# Antibody Fv variants against Rpo5

An arginine on a helix, offering both a charged tip and a long stem for packing, marks this site on DNA-directed RNA polymerase subunit Rpo5 from Methanococcus maripaludis. All structures and outcomes here are model predictions, and experiments could show otherwise.

Target sequence: MKVSSHAMVPTHEIIPREEIPLLLEKYNIKLQQLPKLLDTDPLVLEVEAAPGDVLKITRMSPTAGESTYYRLVIATSL

Starting Fv: VH: QVQLVQSGAEVKKPGASVKVSCKASGYFFTRHNIHWVRQAPGQGLEWMGYINPKNGDTKYNEKFKGKATMTSDTSASTAYMELSSLRSDDTAVYYCARSHPHRGRIDYWGQGTTVTVSS VL: DIVMTQSPSTLSASVGDRVTITCKASQSVLLFVAWYQQKPGKAPKLLISDAFILFSGVPSRFSGSGSGTEFTLTISSLQPDDFATYFCQQSKDDPYTFGQGTKLEIK

Folding the sequences together gives this model.
């Protein structure tokens, strides 16, 4: 079984910048209202994301289908 | 960690060309764009364009089309910028810097390469 | 081209002061503004991206705000290490453009 094909392991990708305004308008939110992800998170490091990036997290389930979540990468506090 | 190391200073005569290198380390080279930015003596910063090392795609500031040629060598994790038909007003410090292709944010910069064009 | 206009061009302040640098865009750049610090003879360093997002390793005394056409960089308590030139930059449209810079002098 491939690790990347495991249904319980979500996929993460940095979304294009032009999609961010559309996302915010669609949900009627501001960027600051997105749930956060620290720049030290292993998933952030895996895709080489950085503070200011928005990650699209996609979870596939045999019963529920596709679920999509968004998280804003922020710097770890010093 | 993330590092961009540029080639050394160059002194050129008008009409010559120069090729500046930018060697990247500490990250996956093909995952990020490489931008070139110039700073003339006592002046501000001017964006010249970028290259996407994954596919070789380039975007040039219209001002530098025909002057600058940006390339990369993924096997060497190195980006290049060639300036042709040098003139005295091409005298500047030239920086490479990286960004994520989806966000356009420039985060890490090379140390700069001084190009001096004098007769 | 989108013109980024900074004010002031030069700012003198004392250690411990709160300073604010303003950047105005000639048209909306949404939130796609970054702030850089540059010391003499050195490359610029990223401080703030996306108008307000602090970059990794940047001290929390730096903050940014704004959207659309007006943006600010604030240093809440100026330190000796903050003597430098500061640039804003828009990345909404090609060509990317920088403000002309603000030289911060520490008295």
């Amino acid at each position: 079984m491939k690790v990347s094909s495991h249904a319980m392991v979500p996929t993460h990708e940095i979304i294009p910048r032009e999609e961010i305004p559309l996302l915010l308008e669609k949900y009627n939110i501001k960027l600051q209202q997105l749930p956060k992800l620290l720049d030290t998170d292993p998933l952030v490091l895996e895709v080489e994301a950085a503070p200011g990036d928005v990650l699209k997290i996609t979870r596939m389930s045999p019963t529920a289908g596709e679920s999509t979540y968004y998280r804003l990468v922020i710097a770890t506090s010093l | 960690q993330v590092q961009l190391v540029q080639s050394g200073a160059e002194v050129k005569k008008p009409g010559a060309s120069v090729k500046v290198s930018c060697k990247a380390s500490g990250y996956f080279f093909t995952r990020h764009n490489i931008h070139w930015v110039r700073q003339a003596p006592g002046q501000g910063l001017e964006w010249m364009g970028y290259i996407n090392p994954k596919n070789g795609d380039t975007k040039y500031n219209e001002k530098f089309k025909g002057k600058a040629t940006m390339t990369s060598d993924t096997s060497a994790s190195t980006a290049y910028m060639e300036l042709s038909s040098l003139r005295s007003d091409d005298t500047a410090v030239y920086y490479c810097a990286r960004s994520h292709p989806h966000r356009g944010r420039i985060d890490y910069w090379g140390q700069g390469t001084t190009v001096t064009v004098s007769s | 081209d989108i013109v980024m206009t900074q004010s002031p061009s030069t700012l003198s302040a004392s250690v411990g002061d709160r300073v604010t640098i303003t950047c105005k865009a000639s048209q909306s750049v949404l939130l796609f503004v970054a702030w850089y610090q540059q010391k003499p003879g050195k490359a610029p360093k990223l401080l703030i991206s996306d108008a307000f997002i602090l970059f990794s390793g940047v001290p929390s005394r730096f903050s940014g705000s704004g959207s659309g056409t007006e943006f600010t960089l604030t240093i809440s308590s100026l330190q000796p290490d903050d003597f430098a030139t500061y640039f804003c930059q828009q990345s909404k449209d090609d060509p990317y453009t920088f403000g002309q810079g603000t030289k911060l002098e520490i008295k």

Numbering runs sequentially along each chain, with HC and LC denoting the antibody's heavy and light chains. Initially, HC H102, HC R103, LC F32 and LC S91 surround that arginine, target R17. HC R31 forms a salt bridge with target E48, HC R103 and R105 pair with target D53, and CDR-L2 covers target L31, Q32, P51 and G52.

## LC F32->W/S91->Y/K92->E

LC F32->W/S91->Y/K92->E underperforms the starting design in silico. The larger LC W32 reaches target I20 and LC E92 forms a salt bridge with target R17, but LC Y91 lacks serine's side-chain hydrogen bond to that arginine. CDR-H1 also loses hydrogen bonds to target E46 and E48, so the losses may outweigh the gains. The start remains the running best.

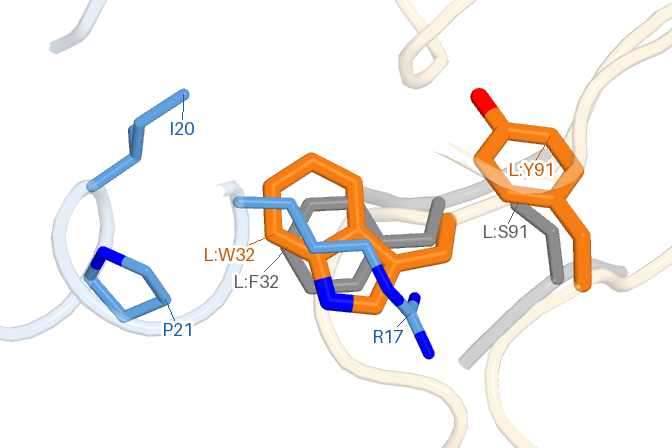
LC F32->W/S91->Y beside target R17, I20 and P21, with old side chains gray, new ones orange and target residues blue. In every panel, a dashed line is a polar contact in that particular model; the text follows the consensus of the predictions, so the two can differ.

## LC F52->D/S91->Y

Predicted affinity rises with LC F52->D/S91->Y, which becomes the running best. LC D52 trades packing against target L31 and Q32 for a backbone hydrogen bond to Q32, while LC I53 takes up contact with target L31. LC Y91 retains the backbone bond to target R17, and CDR-H3 gains contacts with target I14. Neither mutation can be credited alone.

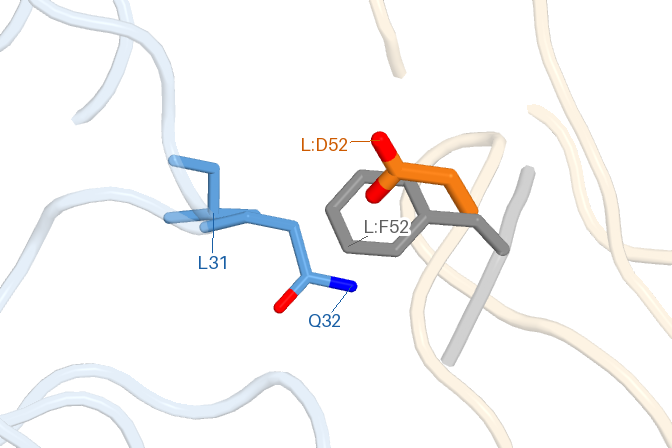
LC F52->D beside target L31 and Q32.

## HC F28->T/H102->K/R103->S

HC F28->T/H102->K/R103->S is computed to be strongly unfavorable and is dropped. In the running best, HC F28 contacts target E48, HC H102 bonds to the backbone of target I14 and R17, and HC R103 pairs with target D53. The candidate cannot be placed reliably, leaving its contacts unknown.

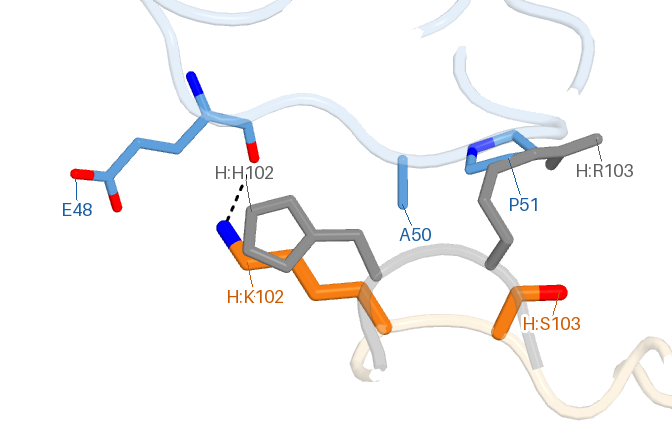
HC H102->K/R103->S near target E48, A50 and P51, with the old binder superimposed on the new pose.

## HC F28->T/H32->F

With HC F28->T/H32->F, predicted affinity falls sharply and the running best stands. Both original residues hydrogen-bond to target E48, whereas neither replacement holds a steady contact. The binder shifts and HC R31 loses its bonds to target E46 and E48, suggesting that CDR-H1 comes loose in this background.

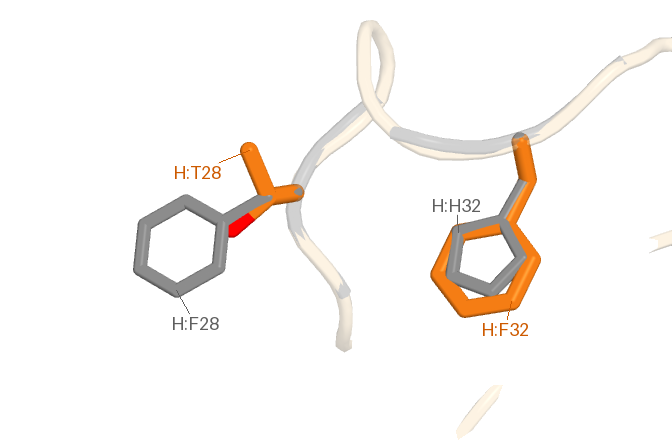
HC F28->T/H32->F with the old binder overlaid on the new pose and no target residue near enough to draw.

## HC F28->T/R31->K and LC Y96->T

HC F28->T/R31->K with LC Y96->T leaves predicted affinity about level and is not retained. HC T28 adds a side-chain hydrogen bond to target E48, and HC K31 preserves the positive charge and salt bridge. LC T96 gives up tyrosine's hydrogen bond to target R17, so gains and losses may cancel.

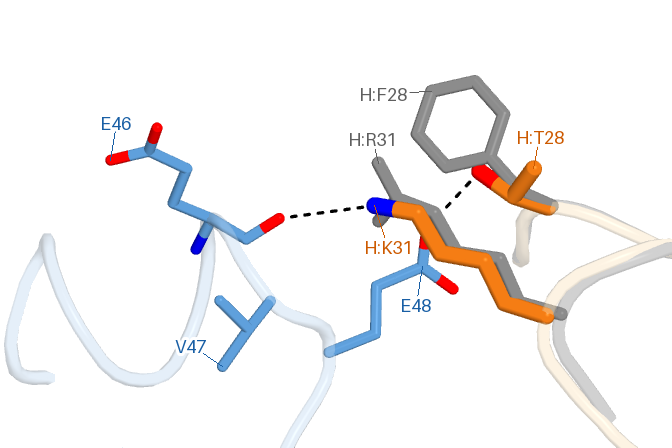
HC F28->T/R31->K beside target E46, V47 and E48.

## HC F28->T/H102->K

HC F28->T/H102->K underperforms the running best by a wide margin in silico and is discarded. Its pose is too uncertain to show what replaces the old contacts with target E48, I14, P16 and R17. Keeping HC R103 evidently does not rescue this pair.

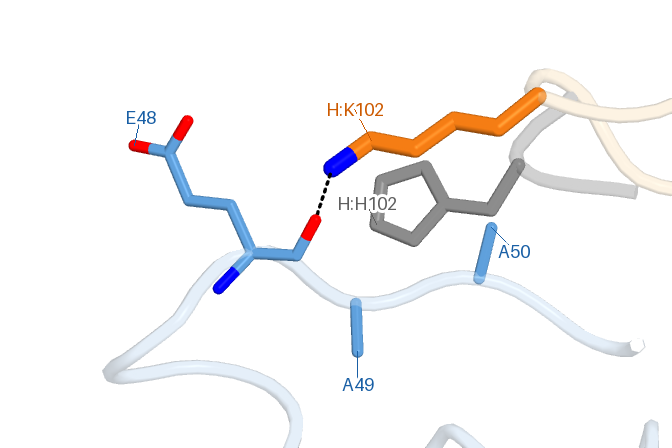
HC H102->K near target E48, A49 and A50, with the old binder superimposed on the new pose.

## HC H102->D and LC D52->G

HC H102->D with LC D52->G is predicted to destabilize the complex and is set aside. LC G52 keeps the backbone bond to target Q32. HC D102 still bonds to target R17 but loses histidine's contacts with target I14 and P16, and the salt bridge from HC R31 to target E48 disappears. These heavy-chain losses plausibly contribute, although neither mutation is isolated.

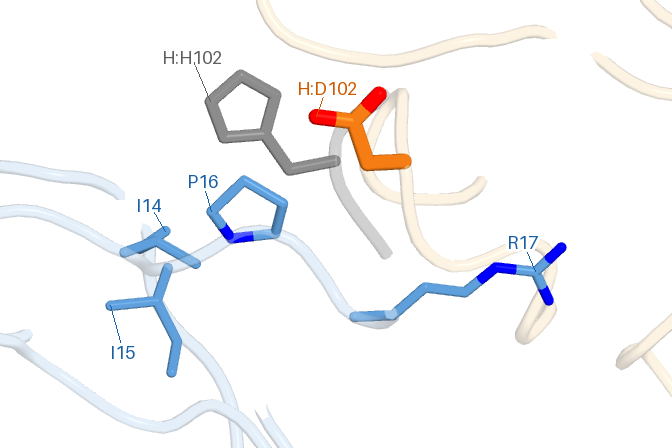
HC H102->D beside target I14, I15, P16 and R17.

## HC R105->H and LC I53->F/F55->L

HC R105->H with LC I53->F/F55->L is computed to be roughly neutral, so the running best holds. HC H105 loses the salt bridge to target D53, and LC L55 loses packing against target A50 and P51. As the binder shifts, LC F53 exchanges target L31 and Q32 for L72 and I74, hydrophobic contacts that may compensate.

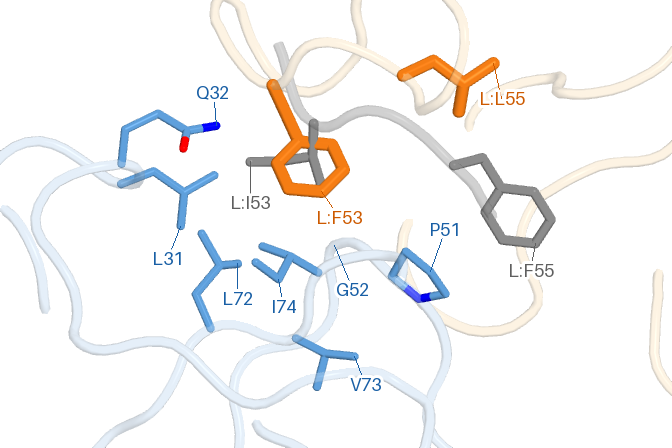
LC I53->F/F55->L among target L31, Q32, P51, G52, L72, V73 and I74.

## HC H100->N/R103->S and LC D52->S

HC H100->N/R103->S with LC D52->S outperforms the running best in silico and replaces it. Both HC positions stop packing against target I14, and HC S103 forfeits the salt bridge to target D53 while making a backbone bond to target R17. HC H102 now packs against target I14 and bonds to D53, and LC S52 keeps the backbone bond to target Q32. With CDR-H1 also losing hydrogen bonds, the contacts do not readily explain the gain.

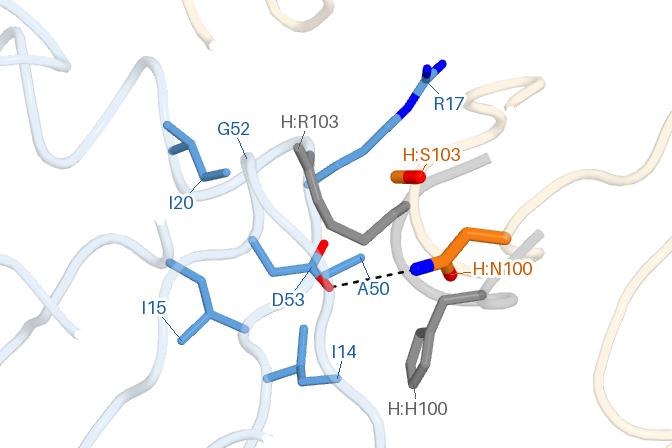
HC H100->N/R103->S among target I14, I15, R17, I20, A50, G52 and D53.

## LC F32->Y/S49->I/K92->M

Predicted affinity falls steeply for LC F32->Y/S49->I/K92->M, which is not kept. Beforehand, LC F32 rests against target R17 and P21, LC K92 bonds to R17 through its backbone, and the framework residue LC S49 grazes target P51. Added bulk might crowd the interface, but no dependable pose is available to check this.

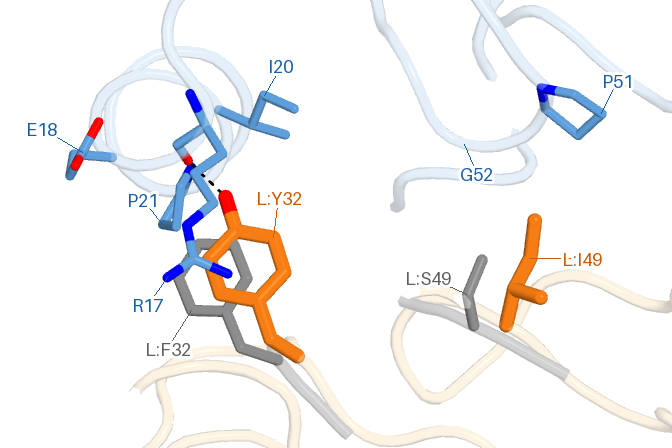
LC F32->Y/S49->I with target R17, E18, I20, P21, P51 and G52.

## HC R31->Y and LC D50->N/S52->Q

HC R31->Y with LC D50->N/S52->Q roughly matches the running best in silico and does not displace it. HC Y31 packs against target V47 and E48 but cannot keep the salt bridge. New hydrogen bonds may offset that loss: LC N50 to the target G52 backbone, the LC Q52 side chain to target Q32, and HC F28 and H32 to target E48.

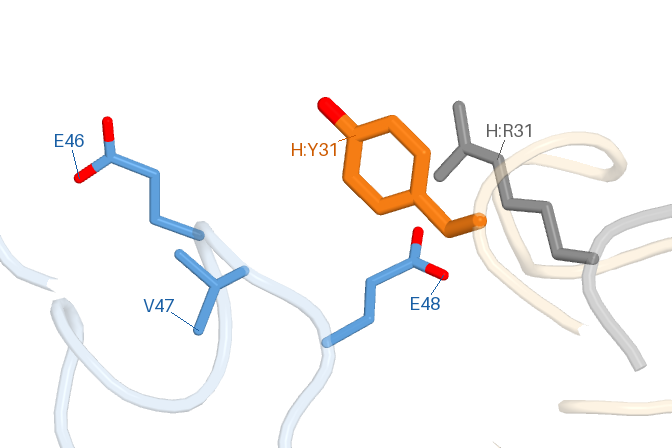
HC R31->Y beside target E46, V47 and E48.

## HC F28->T/H32->F/H102->K

HC F28->T/H32->F/H102->K is predicted to stabilize the complex and becomes the running best. Where their predecessors make little or no contact, HC T28 hydrogen-bonds to target E48 through backbone and side chain, and HC F32 packs against it. HC K102 leaves target D53 and bonds to the backbone of target I14 and R17.

Each mutation appears earlier in a candidate computed to be strongly unfavorable. Context seems to matter: the smaller HC N100 and S103 may let the loops settle differently, though no candidate tests this directly.

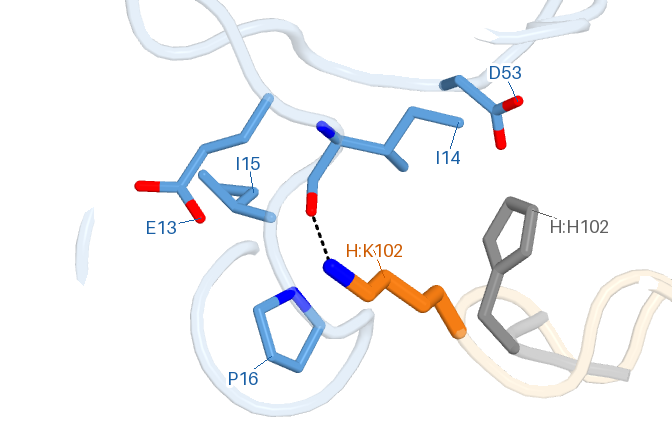
HC H102->K beside target E13, I14, I15, P16 and D53.

## HC R31->K and LC V29->I/F55->Q

Predicted affinity is essentially unchanged by HC R31->K with LC V29->I/F55->Q, and the running best stays. HC K31 keeps the salt bridge to target E48 but loses target E46 and V47. LC Q55 replaces ring packing against target P51 with a hydrogen bond to its backbone, perhaps an even trade. LC position 29 has no lasting contact either way.

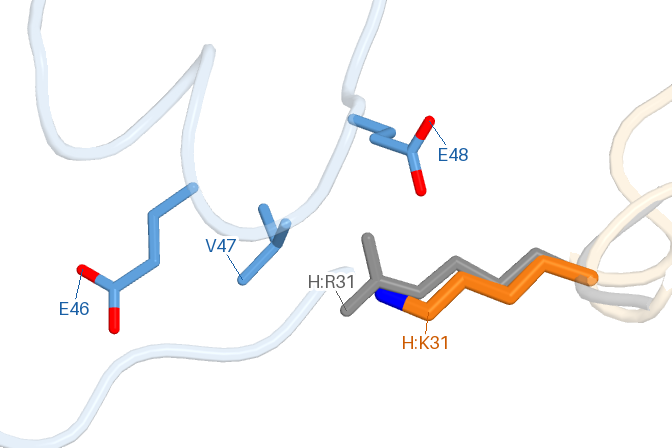
HC R31->K beside target E46, V47 and E48.

## HC R31->H/K102->W

HC R31->H/K102->W is computed to be unfavorable and is not carried forward. HC H31 offers target E48 a hydrogen bond in place of a salt bridge, and HC T28 loses its bonds there. HC W102 gains contact with target D53 but no longer bonds to the target I14 backbone. A looser hold around target E48 may contribute.

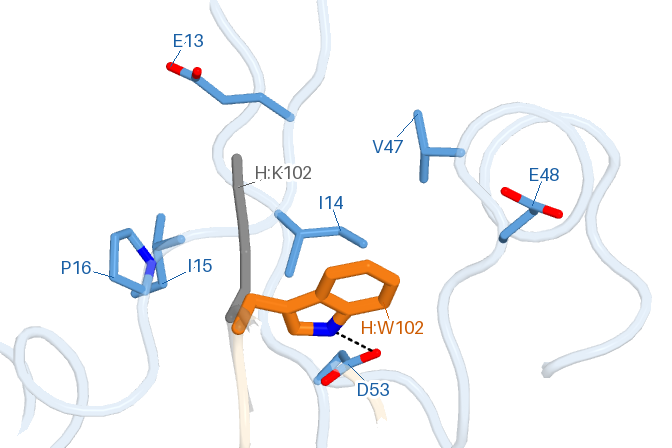
HC K102->W among target E13, I14, I15, P16, V47, E48 and D53.

## HC F28->T/H32->F/H100->N/H102->K/R103->S and LC F52->S/S91->Y

These accumulated mutations give the best design overall, which far outperforms the start in silico and has a confidently predicted interface.

Final Fv: VH: QVQLVQSGAEVKKPGASVKVSCKASGYTFTRFNIHWVRQAPGQGLEWMGYINPKNGDTKYNEKFKGKATMTSDTSASTAYMELSSLRSDDTAVYYCARSNPKSGRIDYWGQGTTVTVSS VL: DIVMTQSPSTLSASVGDRVTITCKASQSVLLFVAWYQQKPGKAPKLLISDASILFSGVPSRFSGSGSGTEFTLTISSLQPDDFATYFCQQYKDDPYTFGQGTKLEIK

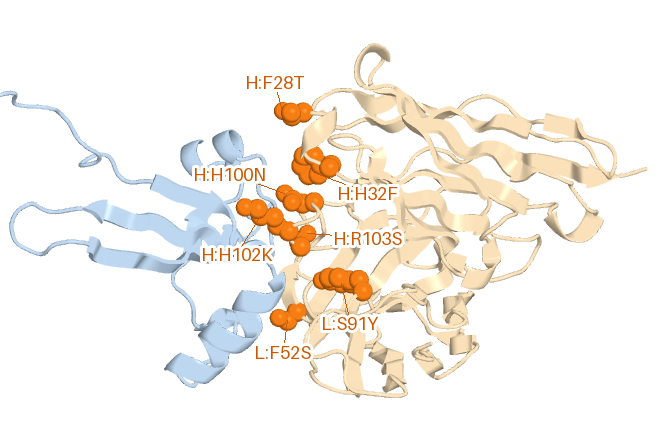
The whole final complex, with the target pale blue, the binder pale orange and side chains that differ from the start as orange spheres.

## What the predictions favor

The predictions favor a binder that holds target E48, R17 and the surface around P51 together. At target E48, the preferred set is a hydroxyl at HC 28, a positive side chain at HC 31 and an aromatic ring at HC 32, although tyrosine at HC 31 is tolerated alongside other mutations. Target R17 takes phenylalanine packing from LC 32 and backbone hydrogen bonds from LC Y91, LC K92 and HC K102, whose long side chain lies against target I14.

Hydrophobic LC I53 and F55 cover target P51, a small residue at LC 52 suffices for the backbone bond to target Q32, and LC S56 bonds to target D39. HC R105 supplies a countercharge for target D53, though this region accepts some combined substitutions.

Combinations to avoid include aspartate at HC 102 with glycine at LC 52, histidine at HC 31 with tryptophan at HC 102, and the tested sets that enlarge LC F32 while replacing LC K92. HC F32 and K102 are favored only together with HC T28, N100 and S103 and LC S52, so the predictions support keeping these residues as a group.